The problem at this site is to cover exposed hydrophobic side chains while accommodating the charges around them. The target is a polymerase nucleotidyl transferase domain-containing protein from Aminivibrio, possibly a single domain of it. Its largely helical binding surface sets leucines and a phenylalanine among several acidic residues and a lysine.

Target sequence: MTAQRPVEDKKTIFATLETVRNDLSTLGVVSIGLFGSFARGEQNDESDVDLLVEFEEEKRTFDNFMDLAFLLESLFGRKVEIITPEAMSPYILPTVLKEVELFHVAA

The binder is an antibody Fv, numbered sequentially along each chain rather than by an antibody convention.

Starting design: VH: EVQLVESGGGLVQPGGSLRLSCAASGFTYEVHLIHWVRQSPGKGLEWVARIFRVGQITRYADSVKGRFTISADTSKNTAYLQMNSLRAEDTAIYYCSRLPPSKSGDSSYWGQGTLVTVSS VL: DIQMTQSPILLSASVGDRVTITCRASQDISNDLAWYQQRTNGSPRLLIYSASNLESGVPSRFSGSRSGTDFTLTISSLQPEDIADYYCQQDLGLPLTFGAGTKVEIK

The predicted pose of the binder on its target:
């Protein structure tokens, strides 16, 4: 297990996601968008990882959502906050989209 | 060459226990996802359990929940299936497999299987 | 659970014949379907992924297709080495489920 140390920056987050493409695809993940302090380079030792996640519609289930959260928390050594575009406030989403950096599971 | 090798099968009485092992070799990267699938004349191919090695995240078929435990060794490329409270209907050839999503285009890999017989 | 209804159970044909095996899913599974070959005393071998894509190293006489929830495996010219059992498998969701299988024999 390589994720004992918390990820420190967005470069490490994206490199780590690269290592688990098949796991992400198994859970139905289409893309992962990084936003919040990690996307802005403002993270500190207590920062959560904020993720905007798009699922295949048929695989957007509670079980897959929870399995993804545990998977990514284990990988990143940090708490992750996962939200889908469908669940995000229409007042907040435009701001998030301006800073989001995307990881596409299908390369 | 990529191989998955099961071991630990055998003859056991109902109510007994067995531990199956799945050793992975020949992969150029760490194997993250393992399934156990069993095959019997009565029920054909039947999915049993899945583990993501990262985080030890497990899912089980309803027929084995509470009786079987899938696990992975964090220091080796090996997965396990602990089978407790075995029943006659658990008699099958047990395969460990790497079954990527069919959309990914990645290859699937199956071991040769290990026979578990549950009989008085 | 998603049921996979496979037919025929037994298919007997001559070398060179075109043979067709079908699976029907109990619900829409998109293209999340694989076909496997299993020879006597062997392990399953992937033939077709994503309903219609040929796996590397599989002869081009094998093909797969989808019409709604009906999926078809075709062998365009049956060869002696194609004697085996054939299974479909869905991976839209857990539990992963398989068809009951088709035994292919040569007359």
């Amino acid at each position: 297990m390589t994720a004992q140390r918390p990820v420190e920056d967005k470069k490490t987050i994206f490199a780590t996601l690269e290592t688990v493409r098949n796991d992400l695809s198994t859970l139905g993940v289409v893309s992962i968008g990084l936003f919040g302090s990690f996307a802005r380079g403002e993270q500190n030792d207590e920062s959560d990882v904020d993720l905007l996640v798009e699922f295949e519609e048929e695989k957007r289930t509670f079980d897959n959502f929870m399995d993804l959260a545990f998977l990514l928390e284990s990988l990143f050594g940090r708490k992750v906050e996962i939200i889908t575009p469908e669940a995000m406030s229409p007042y907040i989403l435009p701001t998030v989209l301006k800073e989001v950096e995307l990881f596409h599971v299908a390369a | 060459e990529v191989q998955l090798v099961e071991s630990g099968g055998g003859l056991v009485q109902p109510g007994g226990s067995l531990r199956l092992s799945c050793a992975a070799s020949g992969f150029t990267y760490e194997v993250h996802l393992i399934h156990w699938v069993r095959q019997s004349p009565g029920k054909g191919l039947e999915w049993v359990a899945r583990i993501f090695r990262v985080g030890q995240i497990t899912r089980y078929a309803d027929s084995v929940k509470g009786r079987f435990t899938i696990s992975a060794d964090t220091s080796k490329n090996t997965a396990y299936l602990q089978m407790n409270s075995l029943r006659a209907e658990d008699t099958a050839i047990y395969y460990c497999s790497r079954l990527p999503p069919s959309k990914s285009g990645d290859s699937s890999y199956w071991g040769q299987g290990t026979l578990v017989t549950v009989s008085s | 659970d998603i049921q996979m209804t496979q037919s025929p159970i037994l298919l007997s044909a001559s070398v060179g014949d075109r043979v067709t095996i079908t699976c029907r899913a109990s619900q829409d599974i998109s293209n999340d379907l694989a076909w496997y070959q299993q020879r006597t005393n062997g392990s399953p071998r992937l033939l077709i992924y994503s309903a219609s894509n040929l796996e590397s190293g599989v002869p081009s006489r094998f093909s797969g297709s989808r019409s709604g929830t009906d999926f078809t495996l075709t062998i365009s010219s049956l060869q002696p080495e194609d004697i085996a059992d054939y299974y479909c498998q869905q991976d839209l969701g857990l539990p992963l489920t398989f068809g009951a299988g088709t035994k292919v024999e040569i007359k």

All structures and outcomes here are computed predictions, not laboratory measurements.

## Variant 1: heavy 52, 53 and 54

The mutations, all in CDR-H2, are heavy phenylalanine 52 to leucine, arginine 53 to methionine and valine 54 to lysine. Phe52 packs on target Asp23, Thr26 and Leu27, Val54 rests on target Leu71 and Leu75, and Arg53 has no steady partner.

This combination appears very unfavorable to predicted binding. No reliable pose emerges. Putting a charge against two leucines may be costly, but its effect is not isolated.

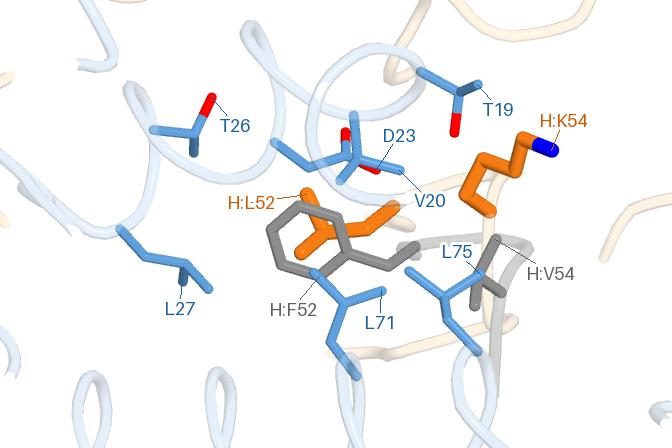
Heavy valine 54 to lysine and phenylalanine 52 to leucine near target Leu27, Leu71 and Leu75, with old side chains gray, new ones orange and target residues blue. Dashes in these pictures mark polar contacts in a single prediction; a bond that most other predictions lack is treated as absent in the text.

## Variant 2: heavy 101 and light 92

Heavy proline 101 to serine comes with light leucine 92 to tyrosine. The proline, in CDR-H3, lies against target Ser25 and Thr26, and the leucine, in CDR-L3, against target Glu58 and Lys59.

With these in the binder, predicted affinity falls sharply, and the docking becomes uncertain. Serine may loosen a loop that proline stiffens, or tyrosine may be too bulky.

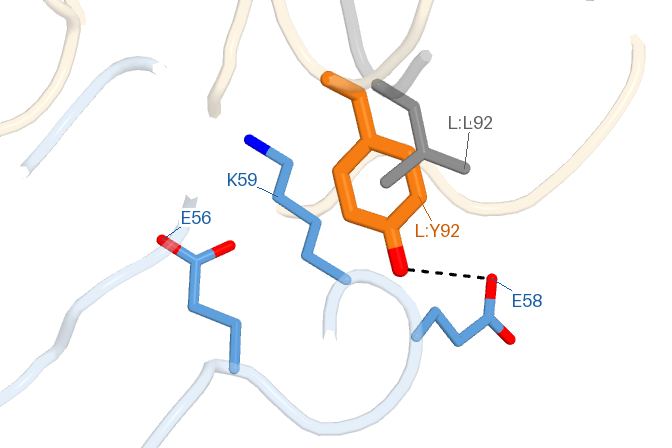
Light leucine 92 to tyrosine beside target Glu56, Glu58 and Lys59.

## Variant 3: heavy 50, 52 and 57

This variant takes heavy arginine 50 and phenylalanine 52 to tryptophan, and isoleucine 57 to arginine. Arg50 forms a salt bridge with target Asp67, Phe52 covers target Leu27, and Ile57 packs on target Asp67, Phe70 and Leu71.

Carrying these, the binder is predicted to bind far worse than the starting design, with no dependable pose. Lost charge pairing, crowding and an arginine on hydrophobic surface are all plausible causes.

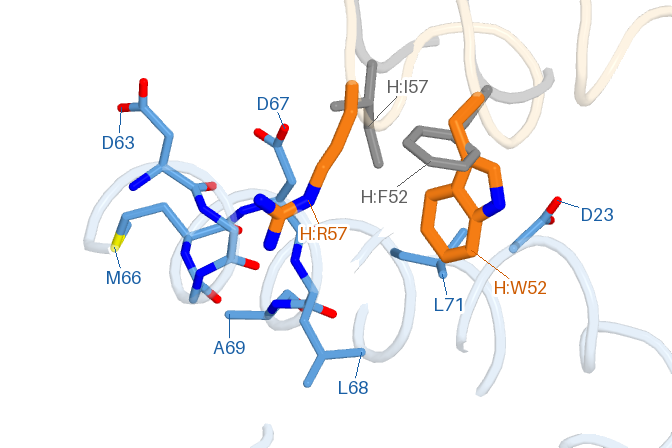
Heavy phenylalanine 52 to tryptophan and isoleucine 57 to arginine, overlaid on the earlier pose near target Asp23, Asp67 and Leu71.

## Variant 4: heavy 104 and 106

In CDR-H3, heavy serine 104 goes to asparagine and aspartate 106 to serine. Ser104 grazes target Asn22, while Asp106 hydrogen-bonds to it.

The modelled binder now binds less readily. Asn104 only brushes target Arg21, Ser25, Val105 and Ala106, and Ser106 hardly reaches target Asn22. Those glancing contacts probably cannot replace the hydrogen bond.

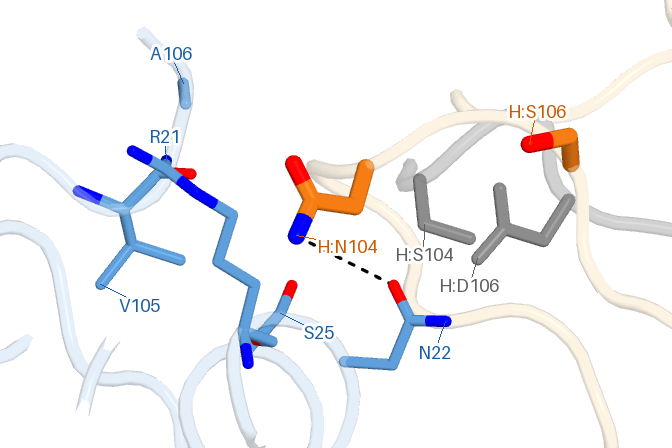
Heavy serine 104 to asparagine and aspartate 106 to serine near target Arg21, Asn22 and Ser25.

## Variant 5: heavy 32 and 52, light 91

Heavy histidine 32 to lysine joins heavy phenylalanine 52 to leucine and light aspartate 91 to serine. His32 skims target Thr19 and Asp23, Phe52 packs on target Asp23, Thr26 and Leu27, and Asp91 lightly touches target Lys59.

The set greatly weakens predicted binding and leaves the pose unresolved. Leu52 also appears in variant 1, but never alone, so its part remains uncertain.

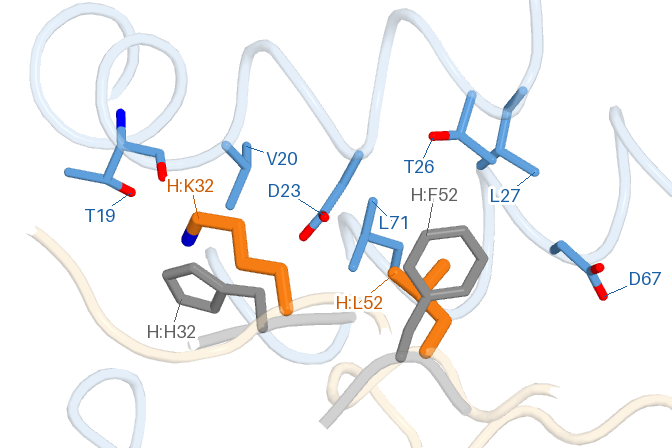
Heavy phenylalanine 52 to leucine and histidine 32 to lysine, overlaid on the earlier pose near target Thr19, Asp23 and Leu27.

## Variant 6: heavy 30 and 33, light 32

Here we have heavy glutamate 30 to aspartate, heavy leucine 33 to phenylalanine and light aspartate 32 to tyrosine. Glu30 has no steady contact, Leu33 packs on target Thr26, and Asp32, in CDR-L1, sits near the like charge of target Glu56.

These mutations are predicted to strengthen binding, and all three are carried forward. Tyr32 hydrogen-bonds to target Glu56 and packs on it, Glu58 and Lys59. Phe33 meets target Asn22 and Asp23, while Asp30 stays free. Light Ser30 now contacts target Glu58, light Asp28 is no longer near that acid, and light Leu92 stops packing on target Lys59. Trading repulsion for a hydrogen bond likely helps, though Phe33 may contribute too.

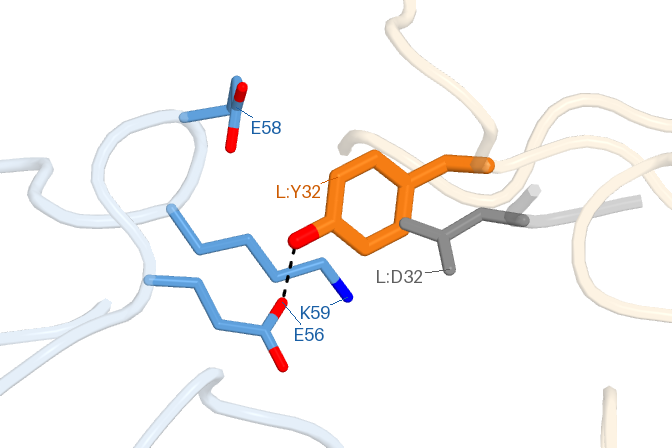
Light aspartate 32 to tyrosine beside target Glu56, Glu58 and Lys59.

## Variant 7: heavy 33, 57 and 59

The mutations are heavy phenylalanine 33 to valine, isoleucine 57 to leucine and arginine 59 to histidine. Phe33 contacts target Asn22 and Asp23, Ile57 covers target Phe70 and Leu71, and Arg59 forms salt bridges with target Asp63 and Asp67.

Against the best design so far, this seems highly unfavorable to predicted binding, and no credible pose is found. Histidine, shorter and mostly neutral, is unlikely to bridge two aspartates, and valine offers less surface than phenylalanine.

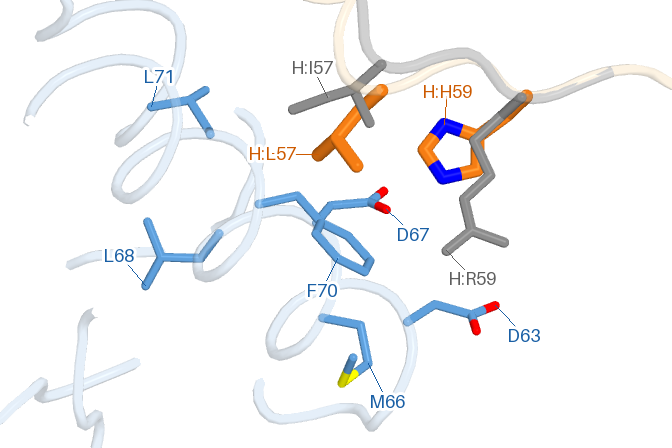
Heavy isoleucine 57 to leucine and arginine 59 to histidine, overlaid on the earlier pose near target Asp63, Asp67 and Phe70.

## Variant 8: heavy 98 and 103

Heavy arginine 98 to leucine accompanies lysine 103 to tryptophan. Arg98, at the base of CDR-H3, just reaches target Asn22, and Lys103 lies against target Glu56.

When both go in, computed affinity drops steeply and the binder has no settled placement. Removing two positive charges may suit this acidic site poorly, and Arg98 may also support the loop.

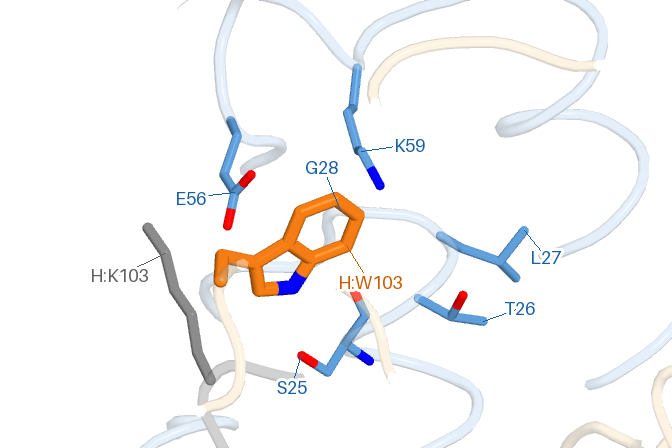
Heavy lysine 103 to tryptophan, overlaid on the earlier pose near target Thr26, Glu56 and Lys59.

## Variant 9: heavy 52 and 102, light 91

This variant combines heavy phenylalanine 52 to methionine, heavy serine 102 to threonine and light aspartate 91 to histidine. Phe52 packs on target Asp23, Thr26, Leu27 and Leu71, Ser102 has no steady partner, and Asp91 makes a backbone hydrogen bond with target Lys59.

It is expected to bind far worse than the best design so far. Met52 retains only target Leu71, Thr102 hydrogen-bonds to target Ser25, and His91 keeps the backbone bond. Among other shifts, heavy Gly55 loses its bond to target Ser74, and heavy Ile57 leaves target Asp67. CDR-H2 may be less well seated, although the contacts do not identify a single cause.

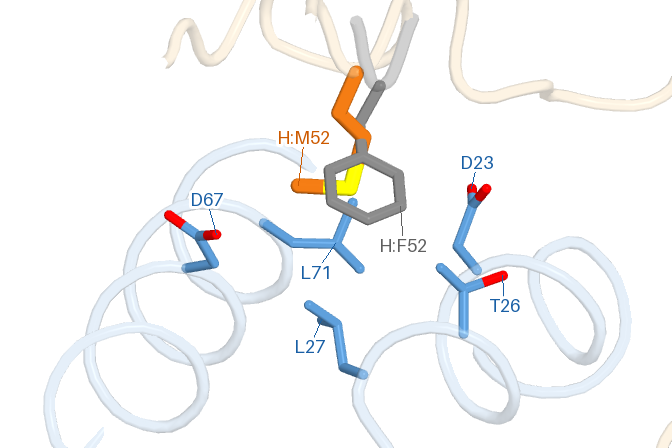
Heavy phenylalanine 52 to methionine among target Asp23, Thr26, Leu27 and Leu71.

## Variant 10: heavy 54, light 32 and 91

Heavy valine 54 goes to isoleucine, light tyrosine 32 to methionine and light aspartate 91 to tyrosine. Val54 packs on target Leu71, Ser74 and Leu75. Tyr32 hydrogen-bonds to target Glu56, and Asp91 has its backbone bond with target Lys59.

The binder is now predicted to bind much less readily, with no trustworthy pose. Methionine cannot supply tyrosine's hydroxyl, and the two enlarged side chains may crowd the interface.

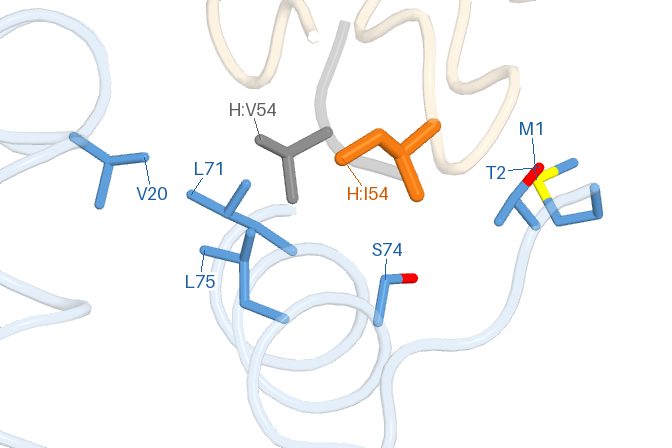
Heavy valine 54 to isoleucine near target Leu71, Ser74 and Leu75.

## Variant 11: heavy 52, 59 and 106

Heavy phenylalanine 52 goes to serine, while arginine 59 and aspartate 106 both go to leucine. Phe52 covers target Leu27 and Leu71, Arg59 pairs with target Asp63 and Asp67, and Asp106 hydrogen-bonds to target Asn22.

Together they severely weaken modelled binding, and no clear pose remains. The likely trouble is mismatched chemistry, with a polar group facing leucines and leucines facing polar groups.

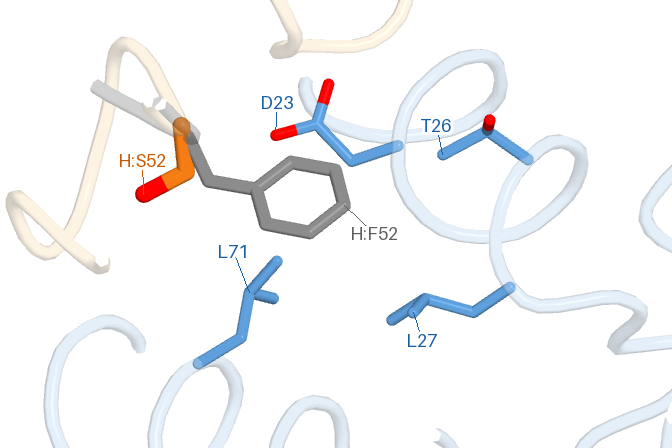
Heavy phenylalanine 52 to serine, overlaid on the earlier pose near target Asp23, Leu27 and Leu71.

## Variant 12: heavy 52 and light 30

Heavy phenylalanine 52 to isoleucine comes with light serine 30 to tryptophan. Phe52 packs on target Asp23, Thr26, Leu27 and Leu71, and Ser30 on target Glu58.

The calculation predicts stronger binding, and both mutations are kept. Ile52 merely grazes target Leu71, but heavy His32 gains side-chain and backbone hydrogen bonds with target Asp23. Heavy Phe33 shifts from target Asn22 to Thr26, and light Tyr32 stops packing on target Glu56. Trp30 lies against target Glu58. The smaller residue at 52 may let CDR-H1 settle in, or the broad indole may pack better than serine; the two cannot be separated here.

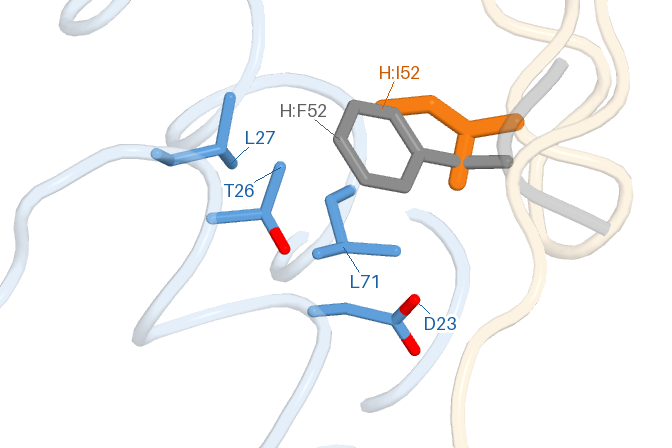
Heavy phenylalanine 52 to isoleucine among target Asp23, Thr26, Leu27 and Leu71.

## Variant 13: heavy 55, 57 and 103

The mutations are heavy glycine 55 to tyrosine, isoleucine 57 to valine and lysine 103 to asparagine. Gly55 brushes target Ser74, Ile57 packs on target Asp67, Phe70 and Leu71, and Lys103 forms a salt bridge with target Glu56.

This combination looks strongly unfavorable to predicted binding, and the pose is indeterminate. Tyrosine may not fit the glycine's turn, valine covers less surface, and asparagine cannot form the salt bridge.

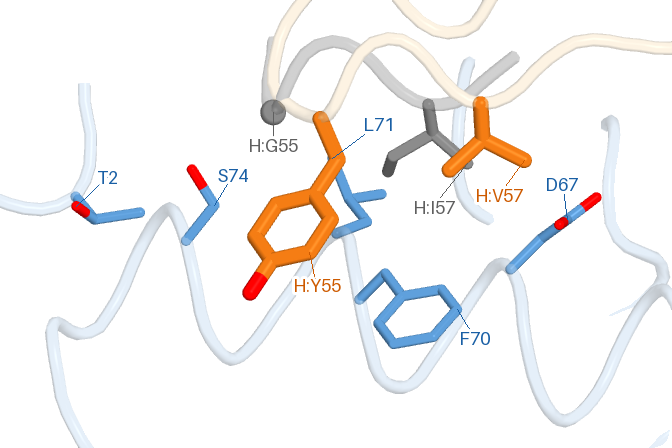
Heavy isoleucine 57 to valine and glycine 55 to tyrosine near target Phe70, Leu71 and Ser74.

## Variant 14: heavy 30 and 33, light 32

Heavy aspartate 30 goes back to glutamate, heavy phenylalanine 33 to alanine and light tyrosine 32 back to aspartate. Asp30 now packs on target Asn22, and Phe33 on target Asp23, Thr26 and Leu27. Tyr32 hydrogen-bonds to target Glu56 and Glu58.

With these in place, predicted affinity falls a long way. Glu30 loses contact, Ala33 scarcely touches the target, and Asp32 faces the like charge of target Glu58. Heavy Arg50 and Ile52 pick up the packing Phe33 gave up, but heavy His32 and light Asp91 lose their hydrogen bonds. As in variant 6, the comparison suggests that the aromatic residues suit these positions.

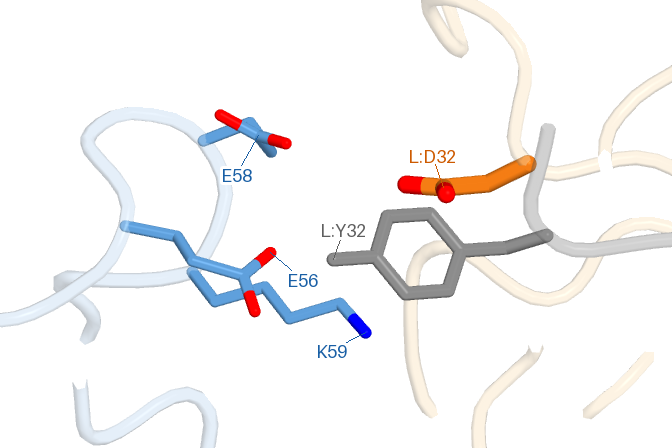
Light tyrosine 32 to aspartate beside target Glu56, Glu58 and Lys59.

## Variant 15: heavy 29, 31 and 34

In CDR-H1, heavy tyrosine 29 goes to serine, valine 31 to glycine and isoleucine 34 to leucine. Only Val31 has a steady contact, packing on target Asn22.

Carrying these, the binder is predicted to bind better than the best design so far, and all three stay. Gly31 just skims target Asn22 and Asp23, and Ser29 and Leu34 have no steady partners. Heavy Lys103 stops packing on target Glu56 but keeps its salt bridge. The contacts do not explain the gain; the loop may simply adopt its bound shape more easily.

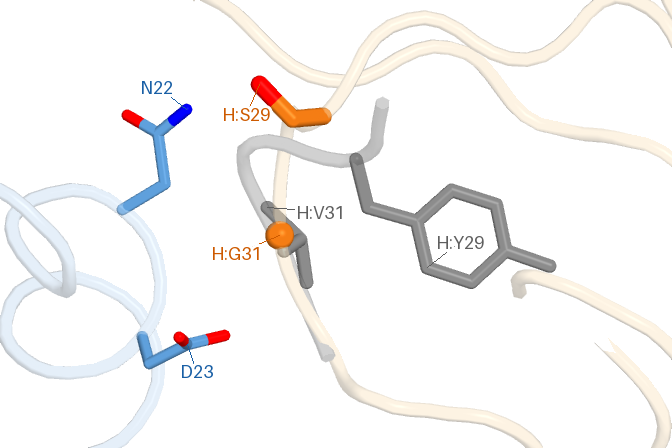
Heavy valine 31 to glycine and tyrosine 29 to serine near target Asn22 and Asp23.

## Variant 16: heavy 30, light 30 and 92

Heavy aspartate 30 goes to histidine, while light tryptophan 30 and leucine 92 both go to lysine. Asp30 grazes target Asn22. Trp30 and Leu92 pack on target Glu58, and Leu92 also makes a backbone hydrogen bond with target Lys59.

The modelled binder now binds less readily. The new residues keep those contacts, but neither lysine forms a salt bridge, and light Tyr32 loses its bond to target Glu58. This glutamate may be better served by packing and a hydrogen bond than by nearby positive charge.

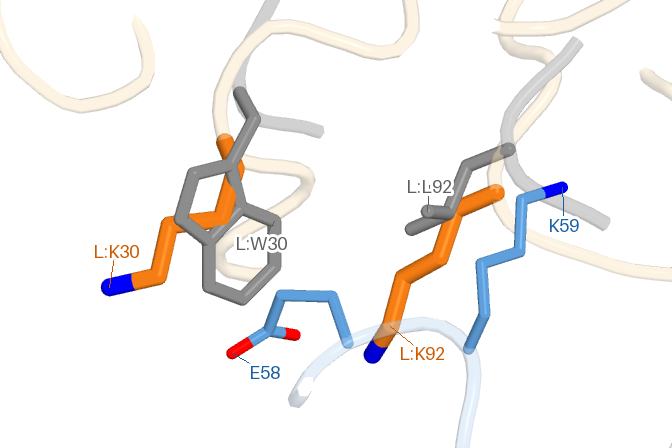
Light leucine 92 to lysine and tryptophan 30 to lysine beside target Glu58 and Lys59.

## Variant 17: heavy 32, 33 and 57

Heavy histidine 32 goes to asparagine, phenylalanine 33 to glutamine and isoleucine 57 to lysine. His32 hydrogen-bonds to target Asp23, Phe33 covers target Asp23, Thr26 and Leu27, and Ile57 packs on target Asp67, Phe70 and Leu71.

These mutations greatly weaken predicted binding, leaving no convincing pose. Polar side chains probably cover the two hydrophobic patches poorly, and asparagine may not reproduce histidine's bonding geometry.

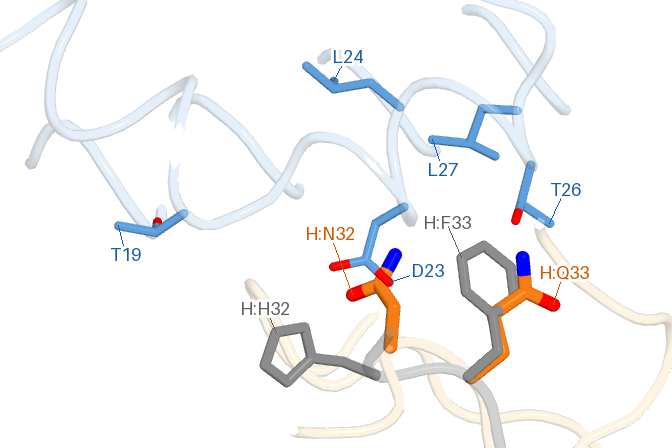
Heavy phenylalanine 33 to glutamine and histidine 32 to asparagine, overlaid on the earlier pose near target Asp23, Thr26 and Leu27.

## What the target wants

The best design overall is variant 15, which accumulates the mutations of variants 6, 12 and 15. It is predicted to bind far better than the start, with a confidently modelled interface.

Final design: VH: EVQLVESGGGLVQPGGSLRLSCAASGFTSDGHFLHWVRQSPGKGLEWVARIIRVGQITRYADSVKGRFTISADTSKNTAYLQMNSLRAEDTAIYYCSRLPPSKSGDSSYWGQGTLVTVSS VL: DIQMTQSPILLSASVGDRVTITCRASQDIWNYLAWYQQRTNGSPRLLIYSASNLESGVPSRFSGSRSGTDFTLTISSLQPEDIADYYCQQDLGLPLTFGAGTKVEIK

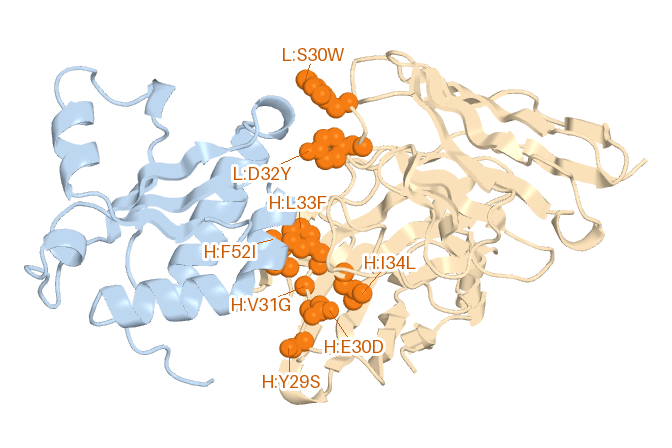
The whole final complex, with the target pale blue, the binder pale orange and side chains that differ from the start as orange spheres.

On the heavy chain, the predictions favor a hydrogen-bonding histidine at 32 for target Asp23, and an aromatic ring at 33 over target Thr26 and Leu27. They favor isoleucine at 57 against target Phe70 and Leu71. Long basic side chains meet the acids, with Arg50 and Arg59 at target Asp67, Arg59 also at target Asp63, and Lys103 at target Glu56. Heavy 52 need not be aromatic, since isoleucine serves alongside Phe33 and light Trp30.

On the light chain, they favor uncharged packing around target Glu58 and Lys59 from Trp30, Tyr32 and Leu92, with the tyrosine hydrogen-bonding to target Glu56 and Glu58.

Because mutations always came in groups, these preferences are inferences. The predictions argue against an acid at light 32, small or polar residues at heavy 33, charges on the target's hydrophobic patches and removal of the salt bridges. They also disfavor replacing light-chain packing with lysines merely because a glutamate is near.